The target was Multimerin-2 from Mizuhopecten yessoensis.

Target sequence, possibly a single domain: MNNGHDYHPSTGEFTCDVAGMYLFTLSANVSPGHEMLFCMKYNGHHWRYMAASGSGSHHQTASVSALYRMKHGDIMTVELTRNTDNTMATTTFEGVLLY

Starting nanobody, numbered sequentially rather than by an antibody scheme: DVQLVESGGGLVQAGGSLRVSCAASGRTFLLAVMGWFRQAPGKEREFVAAILWPEGNTYYADSVKGRFTISRDSAKNTVYLQMNSLKPEDTAVYYCAAAVEFDSDYVEGPGEYSYWGQGTQVTVSS

Predicted structure:
């Protein structure tokens, strides 16, 4: 039986070129019986957590969208902070400049 | 689906110390944060301290910095608040709070916390 680690490297990284207000969207599609906790980190600081759970007999999608003001050179990353096992989730992470 | 139970409250003299605990049970795997708020009679509930559950980063209200320490035991799903140099104005009901969805920029806001305990009384006599 293979138990998952509580800590895995991030699955995405965004580096800001043009300073402004950004909309970040993180989505994950999680298999039944799995639980995952993601965190968006601003320049390494833990900012926004998203919990994803595939309870029951169906895949489930969790998503979060959040606004953050970014400066040139700022980095937003996504970290998989906890996972019930080593199963990978399908994830999408995007940042879009609004103004 | 997360239950929080506080313990360790009591009566203590000014200048003394007390440790309160909060045990989480139920669906705790996805906890992002646990923390403490307090409410004195006739006042609004106010932030005391919080700890990011997976990473251990801590946050404190200015009024308790240097006197209170939040810590955790992840194996027991328990958060602790060590309160030193207690003052009569620390007298309050202390509430444990937790969340699975959490924005750390609003750590001091009670609206960010989805789960609450029933509270434990701390009384500091002069």
């Amino acid at each position: 039986m293979n138990n998952g680690h509580d800590y895995h490297p991030s699955t995405g990284e965004f580096t800001c070129d043009v300073a402004g207000m950004y909309l970040f969207t993180l989505s994950a599609n999680v298999s039944p019986g799995h639980e995952m906790l993601f965190c968006m980190k601003y320049n390494g600081h833990h900012w926004r957590y998203m919990a994803a759970s595939g309870s029951g007999s169906h895949h489930q999608t969790a998503s979060v969208s959040a606004l953050y003001r970014m400066k040139h050179g700022d980095i937003m990353t996504v970290e998989l902070t906890r996972n019930t096992d080593n199963t990978m989730a399908t994830t999408t992470f995007e940042g879009v400049l609004l103004y | 689906d997360v239950q929080l139970v506080e313990s360790g409250g009591g009566l203590v003299q000014a200048g003394g110390s007390l440790r309160v605990s909060c045990a989480a049970s139920g669906r705790t795997f996805l906890l992002a944060v646990m923390g403490w708020f307090r409410q004195a009679p006739g006042k609004e509930r106010e932030f005391v301290a919080a700890i990011l559950w997976p990473e251990g980063n801590t946050y404190y209200a200015d009024s308790v910095k240097g006197r209170f320490t939040i810590s955790r035991d992840s194996a027991k799903n328990t958060v602790y608040l060590q309160m030193n140099s207690l003052k009569p104005e620390d007298t309050a009901v202390y509430y444990c709070a937790a969340a699975v969805e959490f924005d750390s920029d609003y750590v001091e806001g009670p609206g960010e916390y989805s789960y609450w305990g029933q509270g434990t009384q701390v009384t500091v006599s002069s």

All structures and binding effects described here were predicted by computation, not measured in a laboratory.

## Round 1: F102->K

Binder F102, in CDR3, lay against target Y49, and their backbones were hydrogen bonded. The F102->K variant was predicted to be a weaker binder than its parent, the starting design. It could not be placed reliably on the target, perhaps because a charged, flexible chain is a poor substitute for a nonpolar ring.

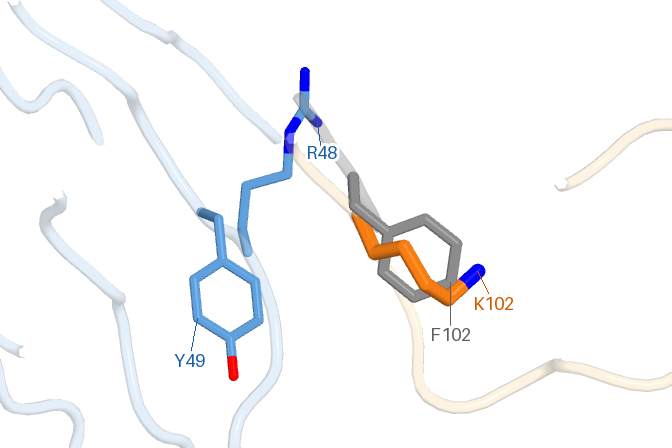
F102->K near target R48 and Y49, with the old side chain gray, the new one orange and target residues blue. In every panel, a dashed line is a polar contact in that particular model; the text follows the consensus of the predictions, so the two can differ.

## Round 2: E55->H

In CDR2, E55 touched and hydrogen bonded to target H46 and Y49, but sat near the like charge of target E79. The computed verdict on E55->H was improved binding, and this variant became the parent. Histidine kept both partners, hydrogen bonded to E79 and reached target C39 and T81, while binder P54 gained contact with Y49. Exchanging repulsion for a hydrogen bond probably helped.

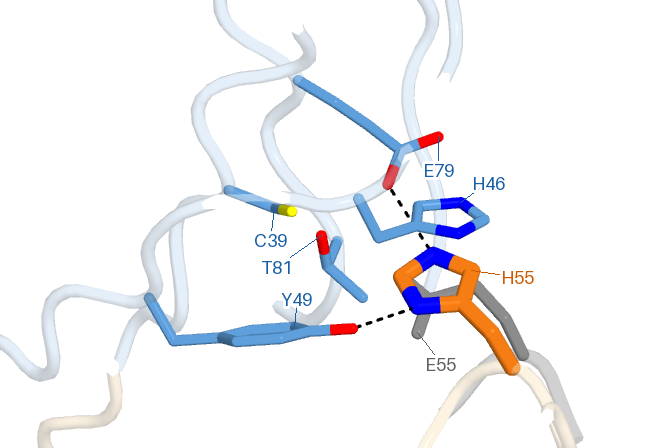
E55->H among target C39, H46, Y49, E79 and T81.

## Round 3: V100->K

V100 of CDR3 rested against target A51. With V100->K, the modelled interface bound better, and the mutation was carried forward. Lysine only grazed target L37, Y49 and A51, but binder D103 gained a salt bridge to target R48, so the benefit may have been indirect.

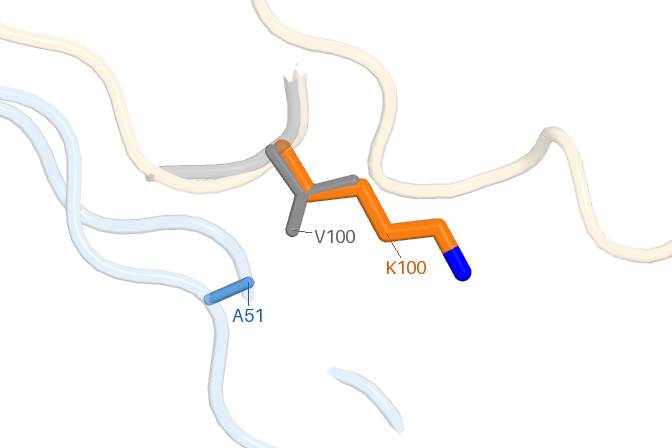
V100->K beside target A51.

## Round 4: A32->Y

The small CDR1 residue A32 touched target Y49. Carrying A32->Y, the binder formed a predicted interaction far weaker than the parent's. Tyrosine reached target L37, Y49 and A51, and binder W53 met target R82, but binder L30 lost its hold on target E35, M36 and L37. The bulky ring seemed to displace an existing hydrophobic contact.

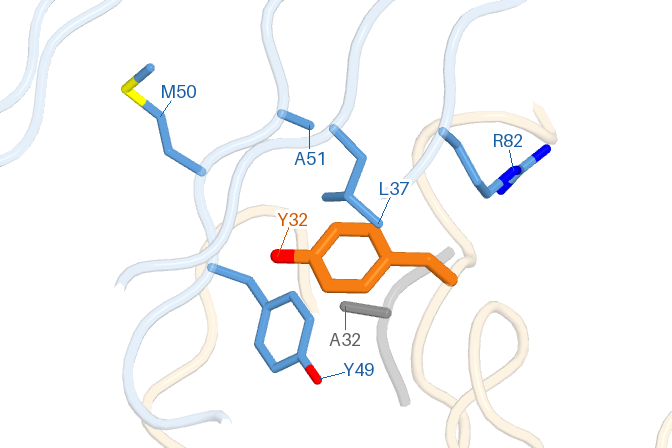
A32->Y with target L37, Y49, M50, A51 and R82.

## Round 5: L31->G

L31, also in CDR1, only brushed target L37. With L31->G, the binder was expected to hold the target much more loosely, and no dependable pose emerged. So slight a contact does not explain this; leucine may have supported a loop shape that flexible glycine could not maintain.

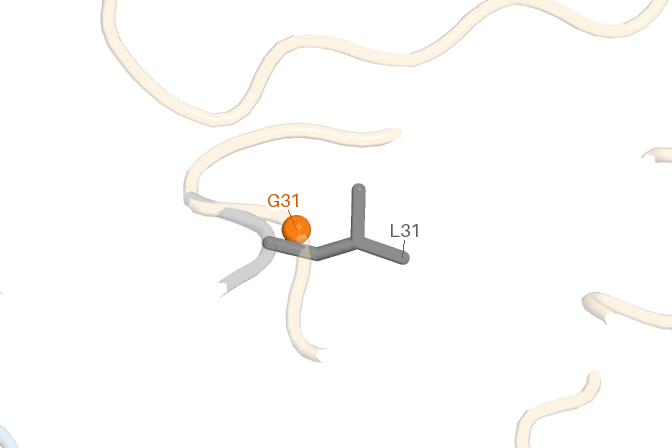
L31->G, with the variant laid onto the parent's pose and no target residue close enough to draw.

## Round 6: F102->Y

F102->Y added a hydroxyl to the CDR3 ring lying against target Y49. The variant lost much of its predicted affinity. Its placement was uncertain, suggesting that aromaticity alone was insufficient and that the site tolerated extra length or polarity poorly.

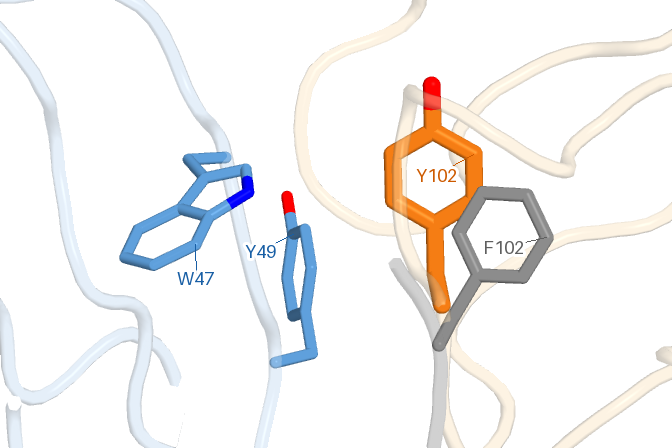
F102->Y near target W47 and Y49.

## Round 7: A32->I

A32->I put a branched hydrophobic side chain where alanine met target Y49. This variant was predicted to be a far weaker binder than the parent. No reliable complex was obtained, and, as with tyrosine, lack of room was the likely cause.

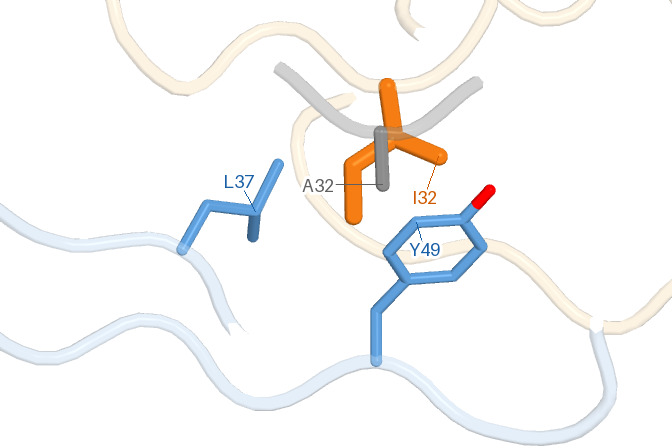
A32->I beside target L37 and Y49.

## Round 8: E101->N

In the parent, E101 of CDR3 contacted target M50 and A51 and hydrogen bonded to the A51 backbone. The predicted verdict on E101->N was improved binding, making this variant the new parent. Asparagine retained only the hydrogen bond. The contacts alone do not explain the gain, though a neutral amide may be cheaper to bury than a carboxylate.

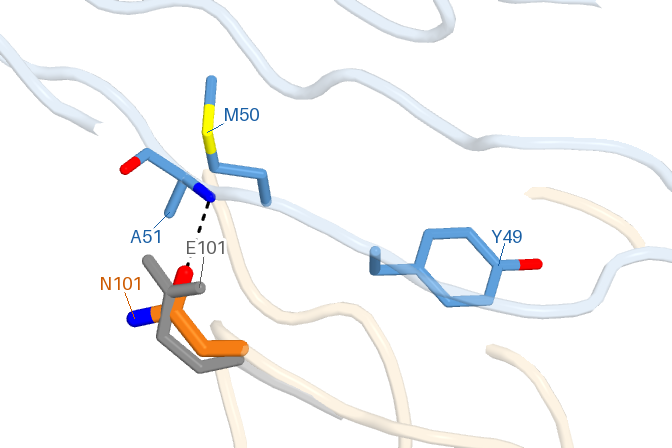
E101->N with target Y49, M50 and A51.

## Round 9: S104->E

S104 of CDR3 hydrogen bonded to target H45 and to the backbone of target H46 and W47. For S104->E, the computed interface bound worse. Glutamate kept the backbone pairing with W47, but otherwise turned to H46 and hydrogen bonded to target Y49. Binder H55 lost its bonds to H46 and target E79 and its packing against Y49, suggesting that the longer side chain intruded on its site.

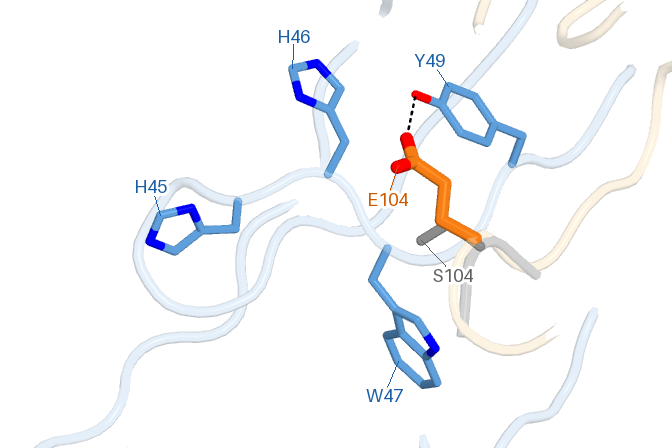
S104->E among target H45, H46, W47 and Y49.

## Round 10: D105->N

The neighbouring D105 hydrogen bonded to target H45 and Y68. Carrying D105->N, the binder formed a predicted interaction that roughly matched the parent's, and the parent was retained. Asparagine made only glancing contact with target W47 and Y68, so the aspartate's bonds apparently contributed little net benefit.

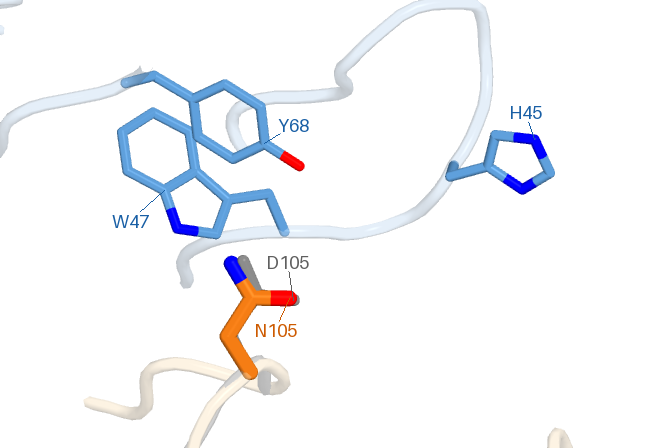
D105->N near target H45, W47 and Y68.

## Round 11: L52->V

L52 of CDR2 sat against target Y49. With L52->V, the binder was modelled as holding the target far more loosely. Valine still touched Y49, leaving the size of the loss unexplained, although a shorter, beta-branched side chain might fill the space less well.

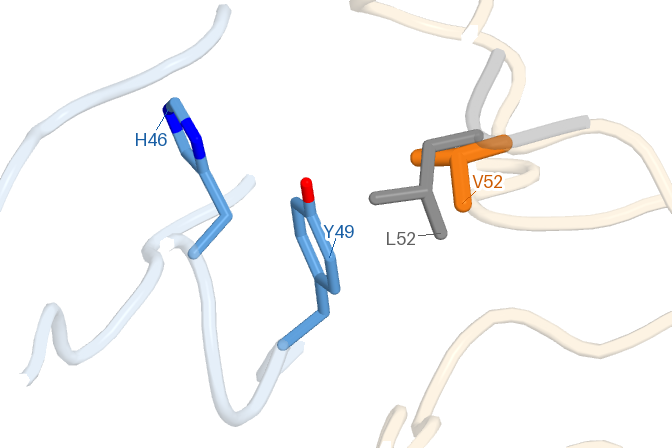
L52->V beside target H46 and Y49.

## Round 12: P54->F

P54, in CDR2, contacted target Y49 and T81. The P54->F variant suffered a large loss of predicted affinity. Phenylalanine kept T81 but exchanged Y49 for target L37 and R82. Binder D105 gained a hydrogen bond to target W47, while binder F29 lost its backbone bond to R82 and its contact with target T84. Added bulk or the loss of proline's rigidity may have disturbed the fit.

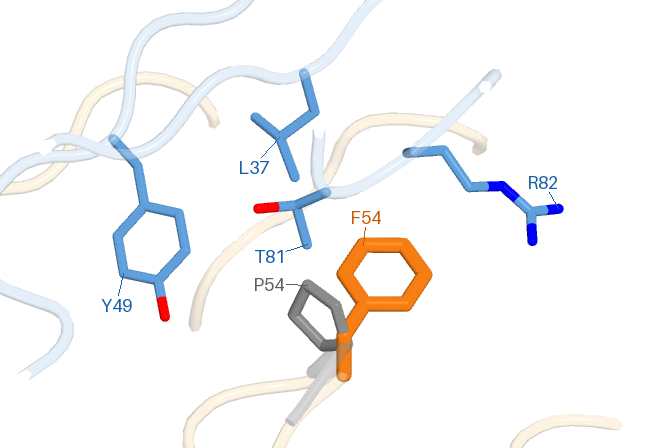
P54->F with target L37, Y49, T81 and R82.

## Round 13: A32->R

Binder A32 by now touched target L37 as well as Y49. The A32->R variant was expected to be a much weaker binder than the parent. It had no trustworthy pose. Aromatic, aliphatic and charged replacements had all fared similarly, pointing to size as the constraint.

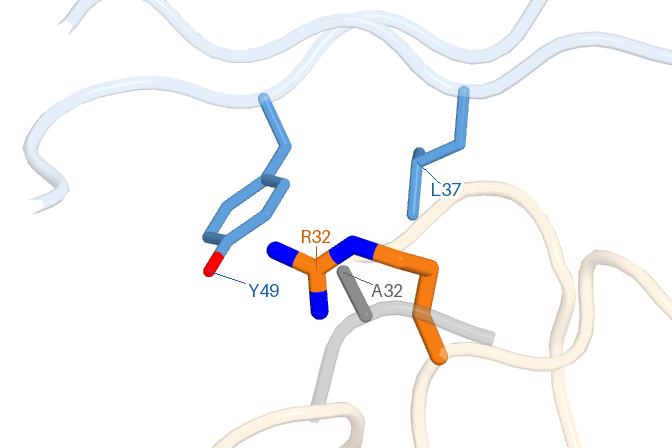
A32->R near target L37 and Y49.

## Round 14: F29->S

F29 of CDR1 covered target E35, R82, N83 and T84, with a backbone hydrogen bond to R82. The computed verdict on F29->S was reduced binding. Serine preserved that bond and added one to E35, but this apparently did not repay the loss of the ring's broad packing.

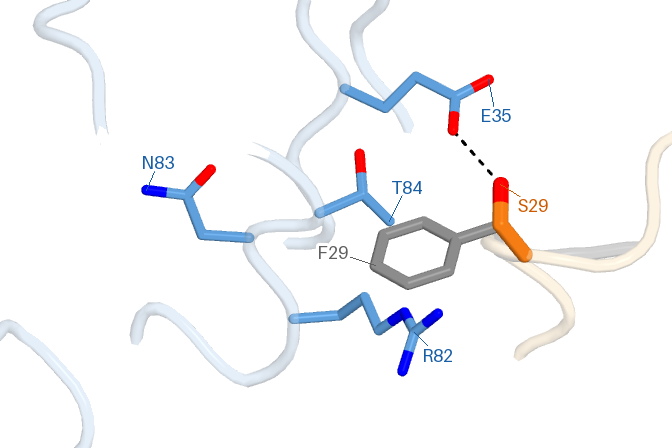
F29->S among target E35, R82, N83 and T84.

## Round 15: H55->D

Binder H55 hydrogen bonded to target H46, Y49 and E79 and lay against H46, Y49 and T81. With H55->D, the predicted interface bound worse. Aspartate held only H46. Like the original glutamate, it presumably suited the neighbourhood of acidic E79 poorly, and it also had less reach.

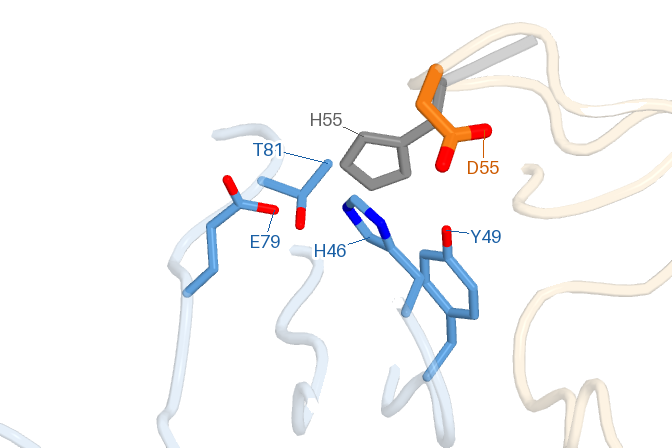
H55->D with target H46, Y49, E79 and T81.

## Round 16: P54->R

P54->R replaced the CDR2 proline touching target Y49 and T81 with a long, charged residue. The resulting interaction was predicted to be far weaker than the parent's. The binding mode was unresolved; together with the phenylalanine result, this suggested a need for a compact or rigid residue.

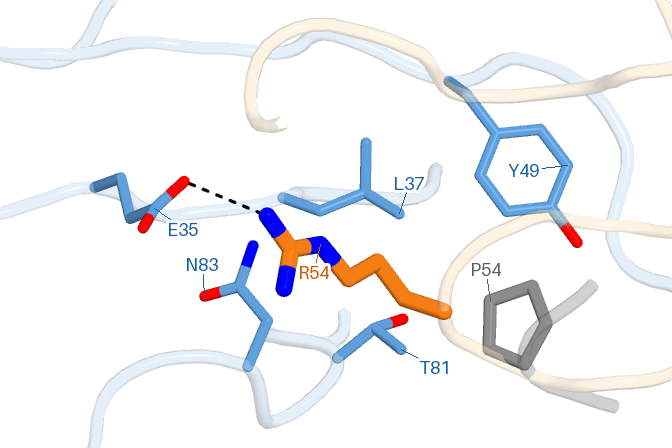
P54->R near target E35, L37, Y49, T81 and N83.

## Round 17: F102->E

F102->E placed an acid where the CDR3 phenyl ring met target Y49. The variant was computed to bind much more loosely. Again no pose was dependable. Either charge, and even an added hydroxyl, had now proved unfavorable, consistent with a snug, nonpolar site.

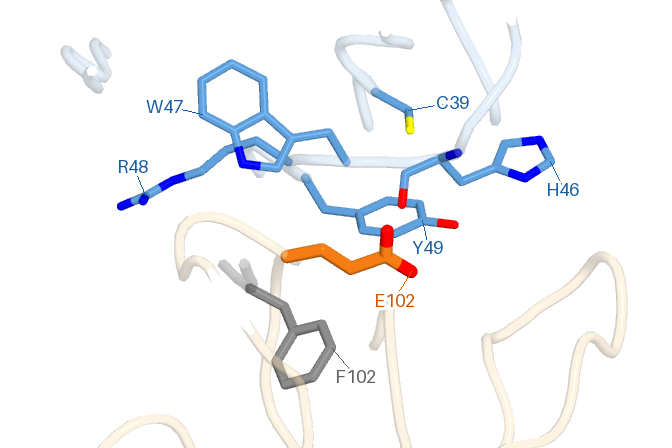
F102->E, with the variant laid onto the parent's pose, near target C39, H46, W47, R48 and Y49.

## Round 18: Y59->L

Y59 of CDR2 made only light contact with target H45. The Y59->L variant lost predicted affinity. Leucine had no persistent target contact, and binder L52 came away from target Y49, so the tyrosine may have helped to position L52.

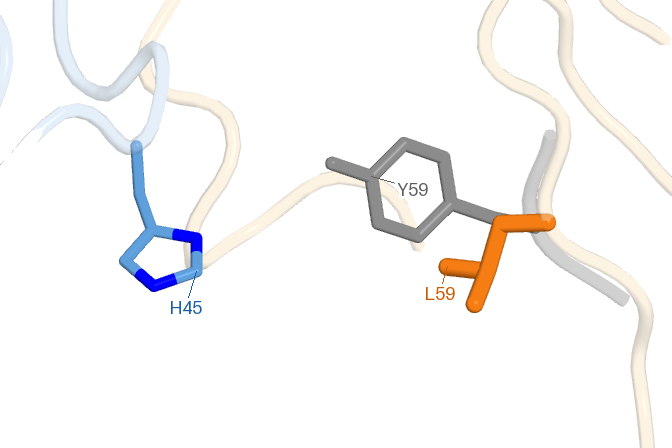
Y59->L beside target H45.

## What the predictions favor

The best design carried E55->H, V100->K and E101->N. Its interface was modelled with confidence, and it was predicted to bind far better than the starting nanobody.

Final sequence: DVQLVESGGGLVQAGGSLRVSCAASGRTFLLAVMGWFRQAPGKEREFVAAILWPHGNTYYADSVKGRFTISRDSAKNTVYLQMNSLKPEDTAVYYCAAAKNFDSDYVEGPGEYSYWGQGTQVTVSS

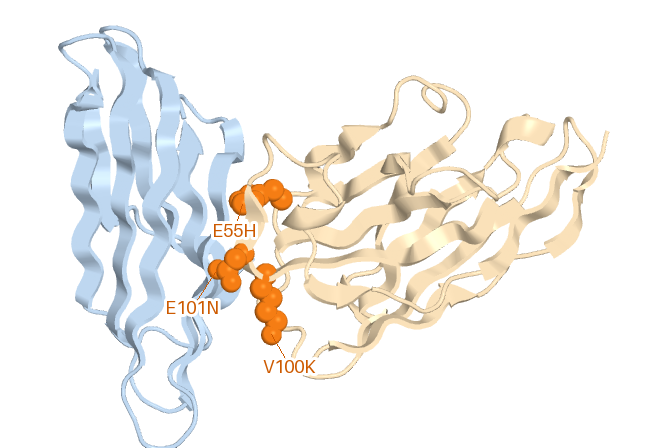
The final complex, with the target pale blue, the binder pale orange and side chains differing from the start as orange spheres.

The predictions favored a close fit around target Y49, built from binder A32, L52, P54, H55 and F102. This called for a very small side chain at 32, leucine at 52, compact proline at 54 and an unsubstituted phenyl ring at 102. At 55, histidine was preferred to either acid, probably because it could both pack and hydrogen bond beside target E79.

CDR3 followed the target strand through backbone pairing with W47 and Y49. Here the models preferred a small polar serine at binder position 104, a neutral amide at 101 and lysine at 100, while 105 accepted acid or amide. In CDR1, the ring of F29 over target E35 and R82 to T84 was favored over serine. The salt bridges from binder R27 to target E35 and binder D103 to target R48, and the packing of binder L30, completed the interface but were never tested by mutation.

The predictions argued against bulk at binder positions 32 and 54, polar groups at 102, acids at 55 and 104, and trimming L31, L52 or Y59, even where their direct contacts looked modest.